Target, the deoxyribonuclease TATDN1: MNIASKLIRMKLIDIGANLTDPVFRGIYRGKQKHCDDFEDVLHRGFNVGIEKLIVTGGSLTESMKSIEVCADNPKLFCTVGCHPTRCDEFKADPEYFSKLKSLLTCDKVVAIGECGLDYDRLNFCAKDVQLEYFDRQFELAKQTKLPMFLHCRNSHSDFVNIMKRHRGDIVGGVVHSFTGTA

Starting binder, a nanobody: QVQLVESGGGLAKPGGSLRLSCVATGTSVRRALAGWYRQAPGKDRELVAEIDKHGRISYADSVKGRFTISRDDAKNAVYLQMSDLKSEDTAVYYCNIIIITRSRGTLSIYSYWGQGTRVTVSS

Backbone model:
């Protein structure tokens, strides 16, 4: 078995890359310097054997930006969803859920997410709101048969209860764990 | 200018049927997420049914098995066949179309609403 053949069989997918962050587009303090950081990040990732990247969407707006970033790059794919800290946006726009759903027809979307619960961040979005709209986003996965990119922080009991409620309706998921302290 | 014109509302008896129609002009329903919402007096507007450009359909639990959404691309229309009507189905029904466009690499979402058609279910 040669090395090139072995590398072709290895598909590395970087999940959770936040390529919509303005810093990756060369924007700092509202000033556009240039876009070379974005292409440079992609270049480094692909040079170490990453074949595909999944750009996470954490809100309606970020999901739209993720699709834009991915549209003309064959190695980029994205998620559509609403992060637990952004779920008040569902209440602010009665069409929010339908708008998220509309994005799921875009071919670059490969997962529902990032969505879930974050009880370290209840000041951004109240517990009851997070629970309601995490539960609602399973409808998106059920209808599309897409896997889920999930967030669970200091919320294990409620997270497991909701996952059990929907176990038969999803094809799979990846839980994105907290990697630091607030 | 996009316009959505609903029709087919009216008075029905419990157990009866109505067919709502939504005809769009100025845009195409073929590439849209199209849906029906309803708003009963004193209640928030709620999704009843929707269909995406790939033909994937979702229904509110309260109408599953009784209502059917469909789309006719040639007539540029969206339909809601309502059967086994109940008094709780009384509401103003609104057609909604959500369109995604891409121009110069930027996505935009446009949402369009009809003026509504009233459905009353009473004995």
């Amino acid at each position: 078995m040669n090395i090139a053949s072995k590398l072709i069989r290895m598909k590395l997918i970087d999940i959770g890359a936040n390529l919509t962050d303005p810093v990756f587009r060369g924007i700092y303090r509202g000033k556009q310097k240039h876009c070379d950081d974005f292409e440079d990040v992609l270049h480094r990732g692909f040079n170490v054997g990453i074949e595909k990247l999944i750009v996470t969407g954490g809100s309606l707006t970020e999901s739209m930006k993720s699709i834009e970033v991915c549209a003309d790059n064959p190695k980029l794919f994205c998620t559509v969803g609403c992060h637990p800290t952004r779920c008040d946006e569902f209440k602010a726009d009665p069409e929010y859920f339908s708008k998220l759903k509309s994005l799921l027809t875009c071919d670059k979307v490969v997962a529902i997410g990032e969505c879930g619960l974050d009880y370290d961040r209840l000041n951004f979005c109240a517990k009851d709101v997070q629970l309601e709209y995490f539960d609602r986003q399973f409808e998106l996965a059920k209808q599309t048969k897409l896997p889920m990119f999930l967030h669970c922080r200091n919320s294990h009991s409620d997270f497991v209860n909701i996952m059990k409620r929907h176990r038969g309706d999803i094809v799979g998921g990846v839980v994105h764990s907290f990697t630091g302290t607030a | 200018q996009v316009q959505l014109v609903e029709s087919g509302g009216g008075l029905a008896k419990p157990g009866g049927s109505l067919r709502l129609s939504c005809v769009a002009t100025g845009t195409s329903v073929r590439r849209a997420l199209a849906g029906w919402y309803r708003q009963a007096p004193g209640k928030d507007r709620e999704l009843v049914a929707e269909i995406d450009k790939h033909g994937r359909i979702s229904y509110a639990d309260s109408v599953k098995g009784r209502f059917t959404i469909s789309r006719d691309d040639a007539k540029n229309a969206v339909y809601l066949q309502m059967s086994d009507l109940k008094s709780e189905d009384t509401a103003v029904y609104y057609c909604n179309i959500i369109i995604i466009t891409r121009s110069r690499g930027t996505l935009s979402i446009y949402s369009y609403w009809g003026q509504g058609t009233r459905v009353t279910v009473s004995s």

The site is a largely helical surface of the target. One stretch runs from Leu60 to Asp72 and includes Met64, Ile67 and Glu68. A second runs from Glu95 to Thr105, mixing polar residues such as Ser98, Lys101 and Ser102 with Leu103 and Leu104. Glu139, Gln143 and Thr144 lie on a further helix. The nanobody initially meets the first stretch with CDR3, and the second with all three CDRs and some framework residues.

Numbering is sequential along each chain and follows no antibody scheme. All structures and binding effects described here are computed, and none has been measured. Each design is made from, and compared with, the parent sequence, meaning the best one so far.

The first design, Ala34Leu in CDR1, makes no appreciable difference to the prediction. Neither side chain has a steady contact with the target, so the added bulk has no partner there. Nearby, the binder's Leu33 and Glu50 stop packing on the target's Lys101, and its His54 loses a hydrogen bond to the backbone of target Thr105, apparently at little cost. The parent is unchanged.

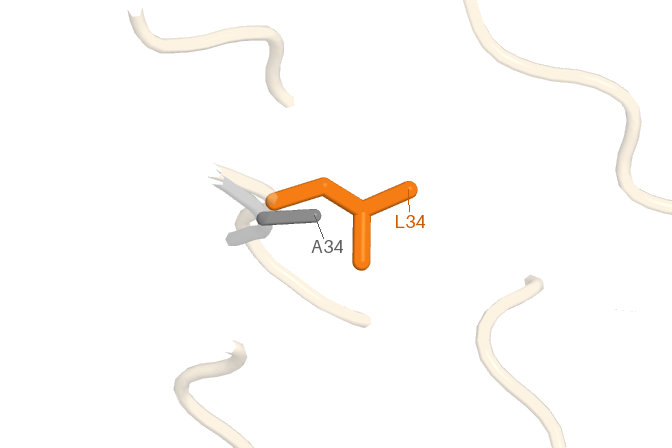
Ala34Leu, with the old side chain gray and the new one orange; target residues are blue in the close-ups, but none is near enough to appear here. Each close-up shows one of several predicted models, with close polar atoms joined by dashes; the text counts only contacts that most of the models share.

Leu33Val in CDR1 with Ser58Leu in CDR2 is disfavored by the calculation. The shorter Val33 still reaches target Ser102 but no longer Lys101. Leu58 packs against target Phe97 and Glu139, yet cannot make the serine's hydrogen bond to Lys101. The binder's Ile57 gains a backbone hydrogen bond to target Gln143, while its His54 loses the one to Thr105. Both substitutions loosen the hold on Lys101, which may explain the result, and neither is kept.

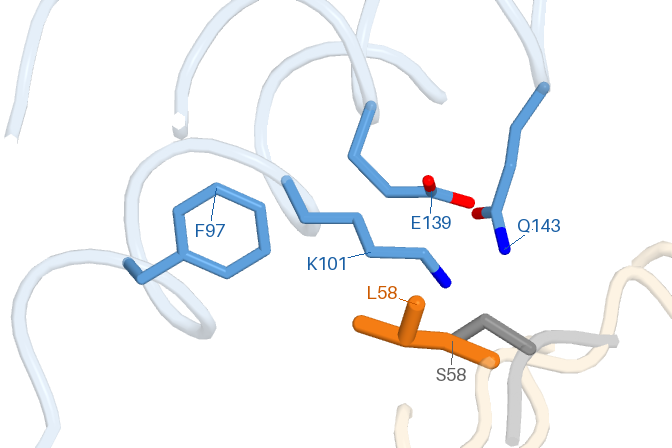
Ser58Leu beside target Phe97, Lys101, Glu139 and Gln143.

For Leu33Asp in CDR1 with Glu50Gly and His54Arg in CDR2, the predicted effect is strongly negative. No reliable complex emerges, so only the parent's contacts can be read. There, Leu33 packs on target Lys101 and Ser102, Glu50 forms a salt bridge with Lys101, and His54 rests on Thr105. Losing a nonpolar contact and a charge pair around the same lysine is a plausible cause, though the three substitutions cannot be separated.

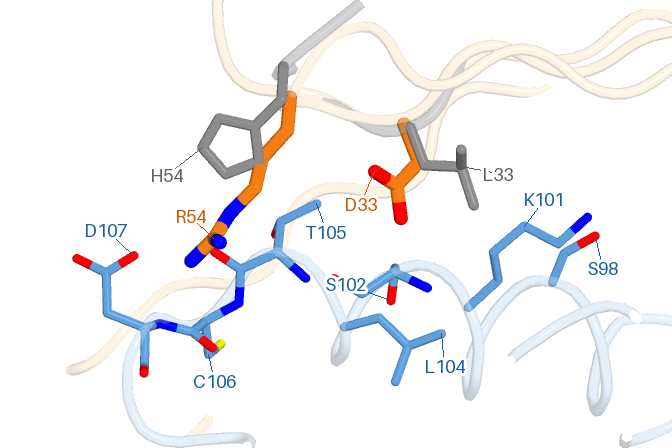
Leu33Asp and His54Arg laid onto the parent's pose, near target Ser98, Lys101, Ser102 and Thr105.

Lys53Phe, in CDR2, comes out ahead in the prediction. The lysine packs only on target Thr105, whereas the ring covers both Leu104 and Thr105. The binder's Arg56 now packs on target Gln143, while its Asp52 and His54 let go of Thr105. The gain could reflect the added nonpolar contact, the removal of a positive charge near target Lys101, or both. Phe53 enters the parent sequence.

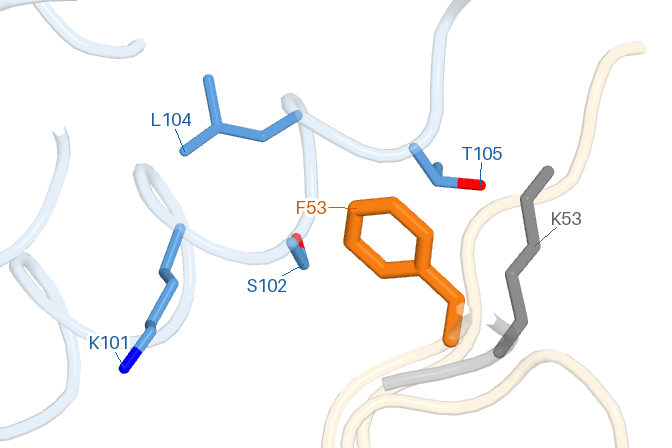
Lys53Phe with target Lys101, Ser102, Leu104 and Thr105.

Next door in CDR2, His54Phe is computed to be highly unfavorable. The histidine has no steady target contact in this parent, and the phenylalanine only grazes target Val160 in a shifted pose. The binder's Leu33 loses its packing on target Ser102, Glu50 its packing on Lys101, and Trp113 its hydrogen bond to Glu95. A position without contacts can evidently still influence how the nanobody sits. His54 stays.

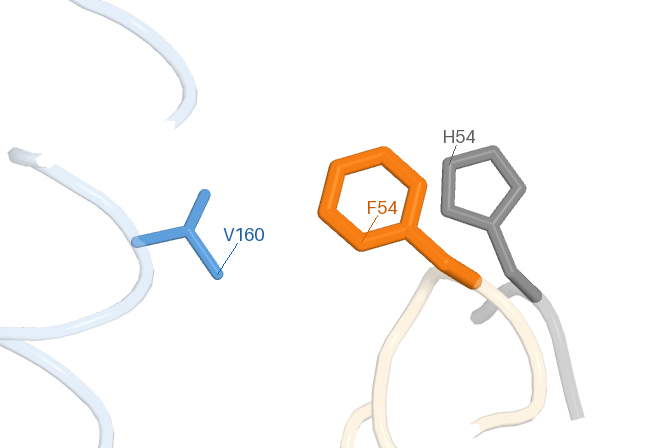
His54Phe near target Val160, with the old binder laid onto the new pose.

Combining Phe53Leu and Arg56Gly in CDR2 with Ser111Val in CDR3 is expected to hurt considerably. Leu53 keeps target Thr105 but loses Leu104. Gly56 gives up the arginine's packing on target Gln143 and Thr144 and its hydrogen bond to the Gln143 backbone. Val111 packs on target Glu95 and Lys99 but has no hydroxyl to bond to Glu95, and the binder's Trp113 stops packing on that glutamate. Both ends of the interface are disturbed, so the blame cannot be assigned.

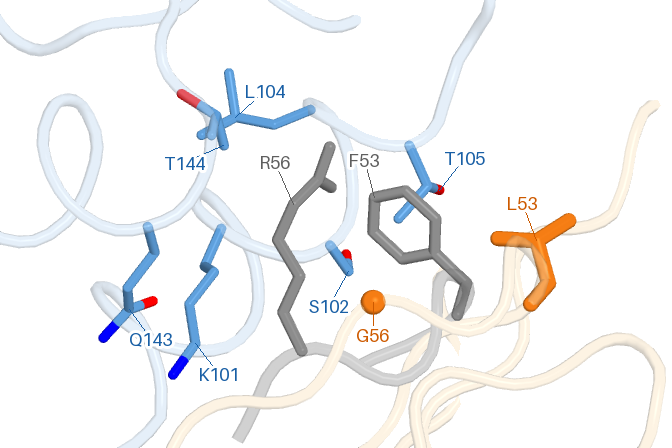
Phe53Leu and Arg56Gly with target Leu104, Thr105, Gln143 and Thr144.

Phe53Tyr and Arg56Asp in CDR2, with Ile100Val in CDR3, come out level with the parent in the prediction. Tyr53 retains the ring's packing and adds a hydrogen bond to the backbone of target Leu104. Asp56 is left with only a faint contact to Gln143. Val100 packs on target Ser102 and Leu103 just as isoleucine does, and the binder's Arg102 gains contact with Ala71. Gains and losses may cancel, but Arg56 appears replaceable in this setting. Nothing is carried forward.

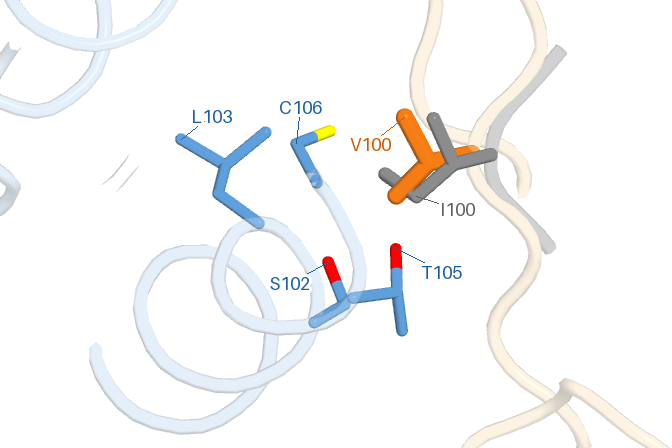
Ile100Val with target Ser102, Leu103, Thr105 and Cys106.

The calculation heavily disfavors Phe53Leu in CDR2 with Thr106Ser and Leu107Gly in CDR3. It finds no trustworthy pose. In the parent, Phe53 covers target Leu104 and Thr105, and Thr106 merely brushes Glu68. Leu107 packs on target Met64, Ile67 and Glu68 while its backbone hydrogen-bonds to Glu68. Glycine removes that whole side chain and makes the loop more flexible, so it is the likeliest culprit, although it is not tested alone.

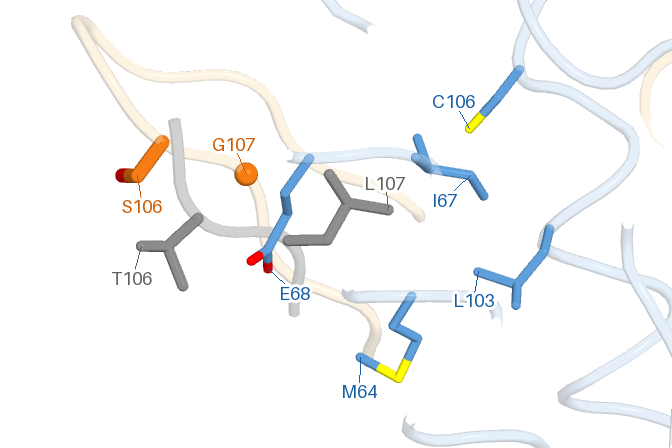
Leu107Gly and Thr106Ser laid onto the parent's pose, near target Met64, Ile67, Glu68 and Leu103.

A design with Ile57Val and Ser58Asn in CDR2 and Ile109Tyr in CDR3 falls far behind in the prediction. Again the binder cannot be placed with confidence. The parent's Ile57 and Ser58 make only glancing contacts around target Gln143, whereas Ile109 packs among target Met64, Lys99 and Leu103. A long, rigid ring with a polar tip may fit poorly in a space that suits a compact aliphatic side chain.

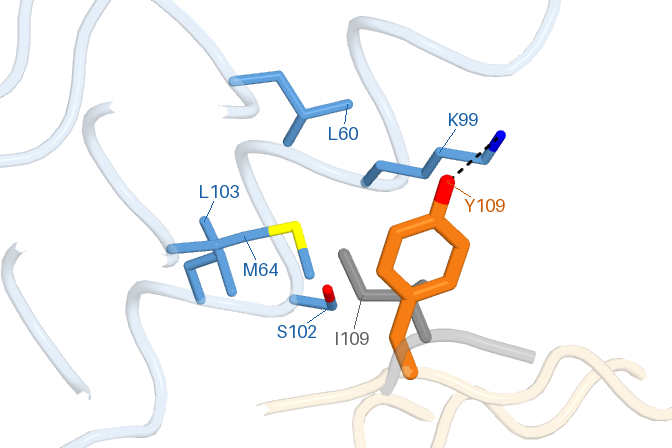
Ile109Tyr with target Leu60, Met64, Lys99 and Leu103.

Thr101Val with Leu107Val, both in CDR3, has a large negative predicted effect. No dependable pose is available to inspect. The binder's Thr101 has no steady target contact in the parent, so suspicion falls on shortening Leu107, which lies against target Met64, Ile67 and Glu68. An effect of Val101 on the loop's shape remains possible.

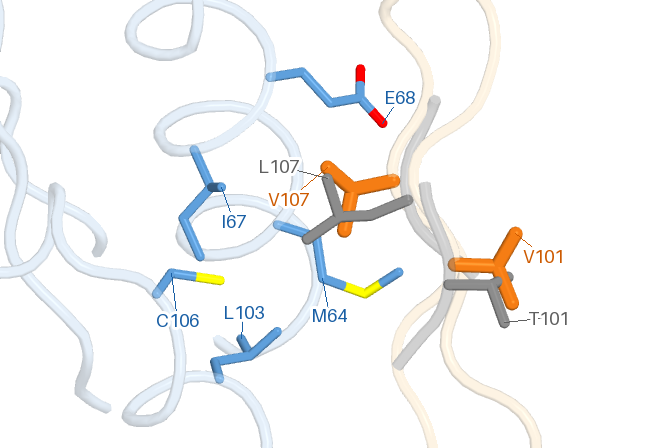
Leu107Val and Thr101Val with target Met64, Ile67, Glu68 and Leu103.

Phe53Trp with Ser58Thr, both in CDR2, is expected to help. The larger ring keeps target Leu104 and Thr105 and extends to Ser102. Thr58, like the serine, only skims the target, near Lys101 and Gln143. The contacts point to the tryptophan's broader coverage, but the two are not tested apart. Both join the parent sequence.

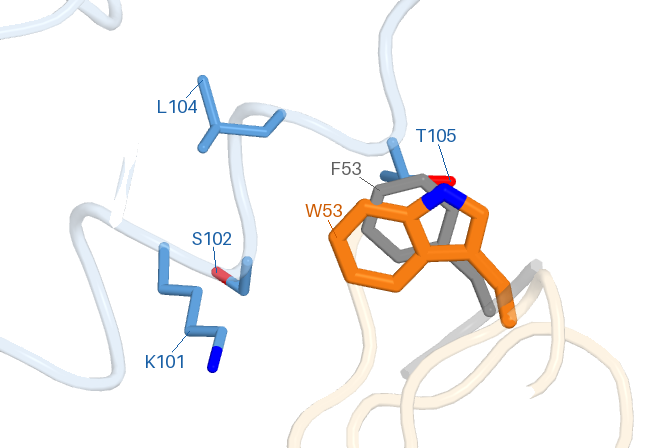
Phe53Trp with target Lys101, Ser102, Leu104 and Thr105.

On its own, Leu107Val in CDR3 is strongly disfavored by the calculation. Valine preserves the packing on target Ile67 and Glu68 and the backbone hydrogen bond to Glu68, but no longer reaches Met64. This isolates position 107 and suggests that nonpolar character is not enough: the side chain needs leucine's reach. Valine's branching next to the backbone may also suit the loop less well. Leu107 stays.

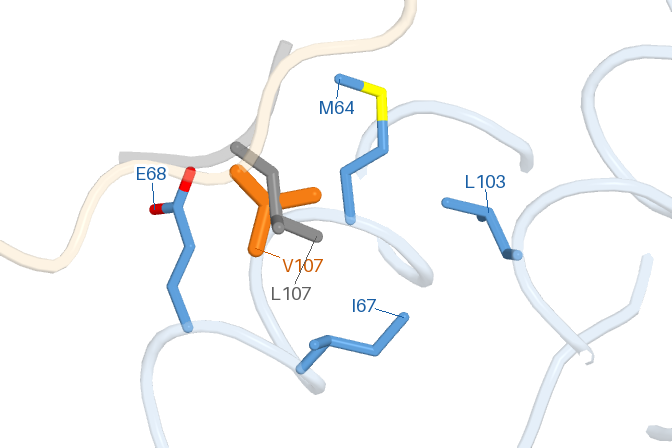
Leu107Val with target Met64, Ile67, Glu68 and Leu103.

Pairing Thr106Ile with Leu107Val in CDR3 is computed to be very unfavorable. Val107 again misses target Met64, and Ile106 touches Glu68 as lightly as threonine does. The valine suffices to explain the loss, so the design shows little about Ile106 except that it offers no rescue.

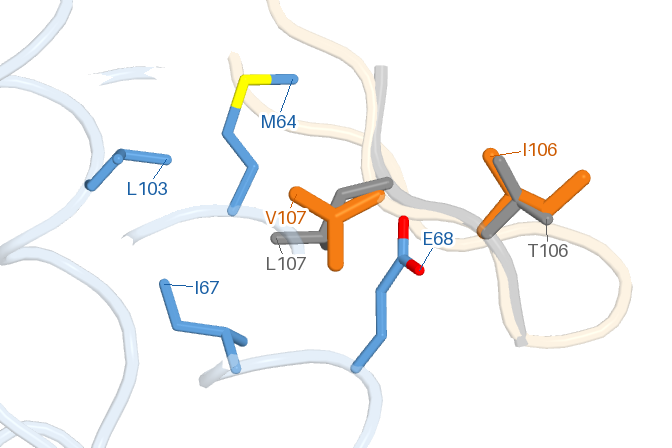
Leu107Val and Thr106Ile with target Met64, Ile67, Glu68 and Leu103.

Arg56Ser and Thr58Ile in CDR2, with Gly105Thr in CDR3, are expected to hurt badly. Ser56 loses the arginine's packing on target Gln143 and Thr144, while Ile58 gains some on Gln143. The binder's new Thr105 just brushes target Glu68 and Asp72. Since aspartate was tolerated at position 56 in another combination, the contacts do not readily explain so large a drop. The CDR3 turn may depend on glycine's backbone freedom, but that is untested.

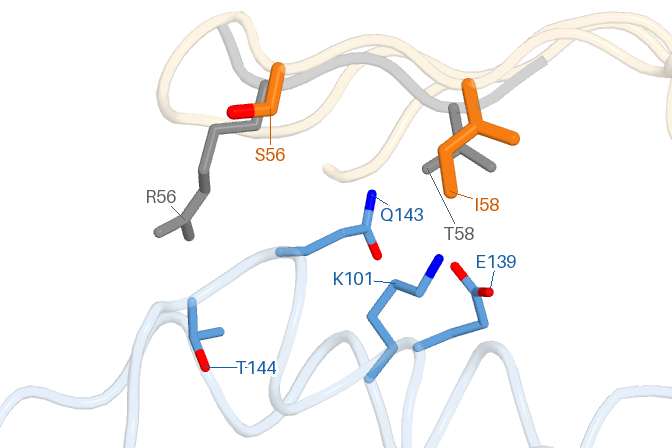
Thr58Ile and Arg56Ser with target Lys101, Glu139, Gln143 and Thr144.

For Trp53Ser in CDR2 with Ile100Val and Thr106Ile in CDR3, the predicted effect is positive. Ser53 gives up the ring's packing and has only slight contact with target Thr105, but the binder's Asp52 and His54 settle back onto that threonine. Glu50 stops packing on target Lys101 while keeping its salt bridge. Val100 still packs on target Ser102 and Leu103, and Ile106 remains marginal at Glu68. No single substitution can take the credit. An aromatic residue at 53 is evidently optional, perhaps because a small one lets its neighbors approach. All three pass into the parent sequence.

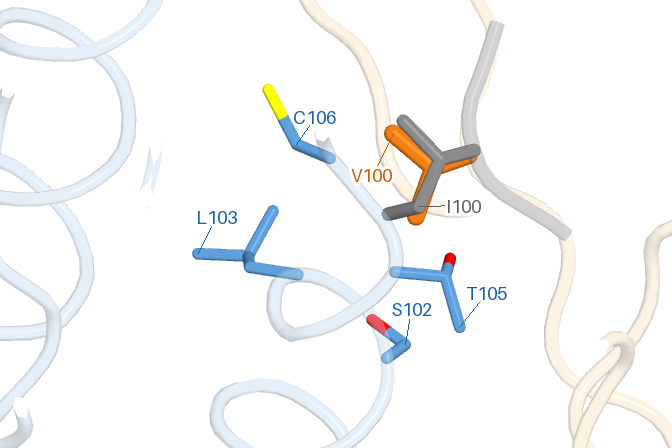
Ile100Val with target Ser102, Leu103, Thr105 and Cys106.

Leu33Ile in CDR1 with Arg102Ser in CDR3 comes out far behind in the prediction. Ile33 keeps target Lys101 and Ser102 but loses the leucine's contact with Ser98, and serine at binder position 102 cannot form the arginine's salt bridge with target Asp72. The binder's Glu50 gains a hydrogen bond to Ser98, but its Asp52 leaves Thr105 and its Ile98 leaves target Ser102. Either the altered central packing or the lost charge pair could be responsible.

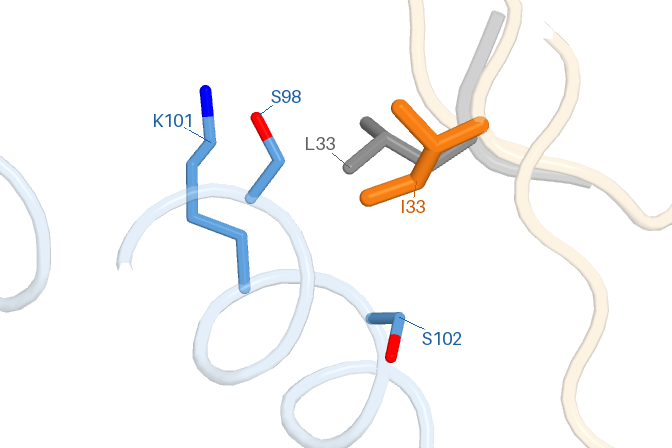
Leu33Ile with target Ser98, Lys101 and Ser102.

With Arg102Asn and Ser108Arg in CDR3, the computed effect is roughly neutral. Asn102 also loses the salt bridge to target Asp72, and Arg108, like serine, hardly touches Met64. The bridge therefore looks dispensable, unless the new arginine compensates by preserving the loop's charge. That shifts suspicion for the preceding result toward Leu33Ile. The parent is retained.

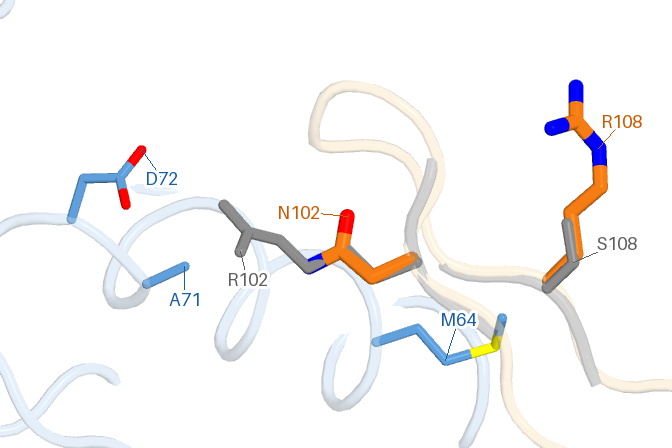
Arg102Asn and Ser108Arg with target Met64, Ala71 and Asp72.

Ser108Lys with Ile109Trp, both in CDR3, is computed to be severely unfavorable. Lys108 has no steady target contact. Trp109 packs on target Met64 and Lys99 but loses Leu103, and the binder's Val100 comes away from target Ser102, although Glu50 gains a hydrogen bond to Ser98. Because a basic residue at 108 was tolerated in the preceding design, the likelier cause is the bulky ring, echoing the design with Tyr109. Neither substitution is kept.

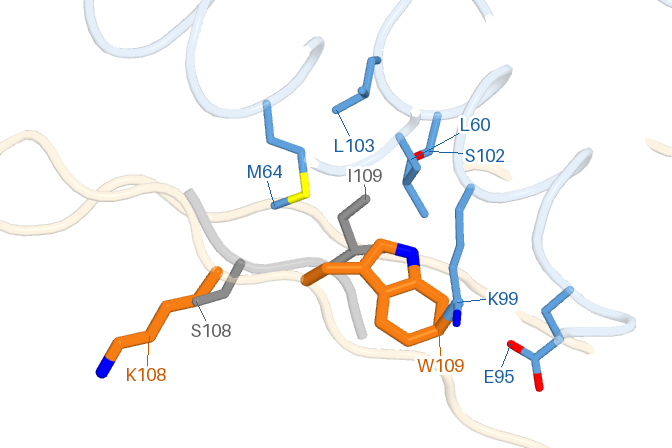
Ile109Trp and Ser108Lys with target Met64, Glu95, Lys99 and Leu103.

The best design overall carries Lys53Ser, Ser58Thr, Ile100Val and Thr106Ile. It comes out far ahead of the starting nanobody in the prediction, with a confidently modelled interface.

Its sequence: QVQLVESGGGLAKPGGSLRLSCVATGTSVRRALAGWYRQAPGKDRELVAEIDSHGRITYADSVKGRFTISRDDAKNAVYLQMSDLKSEDTAVYYCNIIIVTRSRGILSIYSYWGQGTRVTVSS

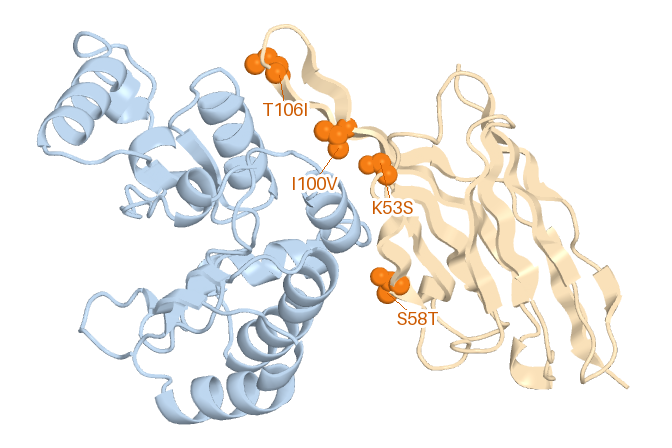
The final complex, with the target pale blue, the binder pale orange and the side chains that differ from the start as orange spheres.

The predictions favor, above all, well-fitted aliphatic side chains in CDR3. Binder position 107 wants leucine, reaching target Met64 as well as Ile67 and Glu68. Position 109 does best with isoleucine among target Met64, Lys99 and Leu103, and position 100 accepts valine or isoleucine against Ser102 and Leu103. In the center, the favored designs keep the binder's Leu33 on target Lys101 and Ser102, Glu50 paired with Lys101, and Tyr37 and Ile98 at Ser98. They also keep Ser111 and Trp113 as hydrogen-bond partners for target Glu95. Several of these are never varied alone, so their individual worth is uncertain.

The edges allow more freedom. Binder position 53 does well with an aromatic ring or with serine, position 58 with a small hydroxyl side chain, and Arg56 and Arg102 can each be replaced in some combinations. The clearest substitutions to avoid are a shorter side chain at 107 and phenylalanine at 54. On evidence from combined substitutions only, the predictions also argue against aromatic bulk at 109 and against replacing Leu33 or Gly105.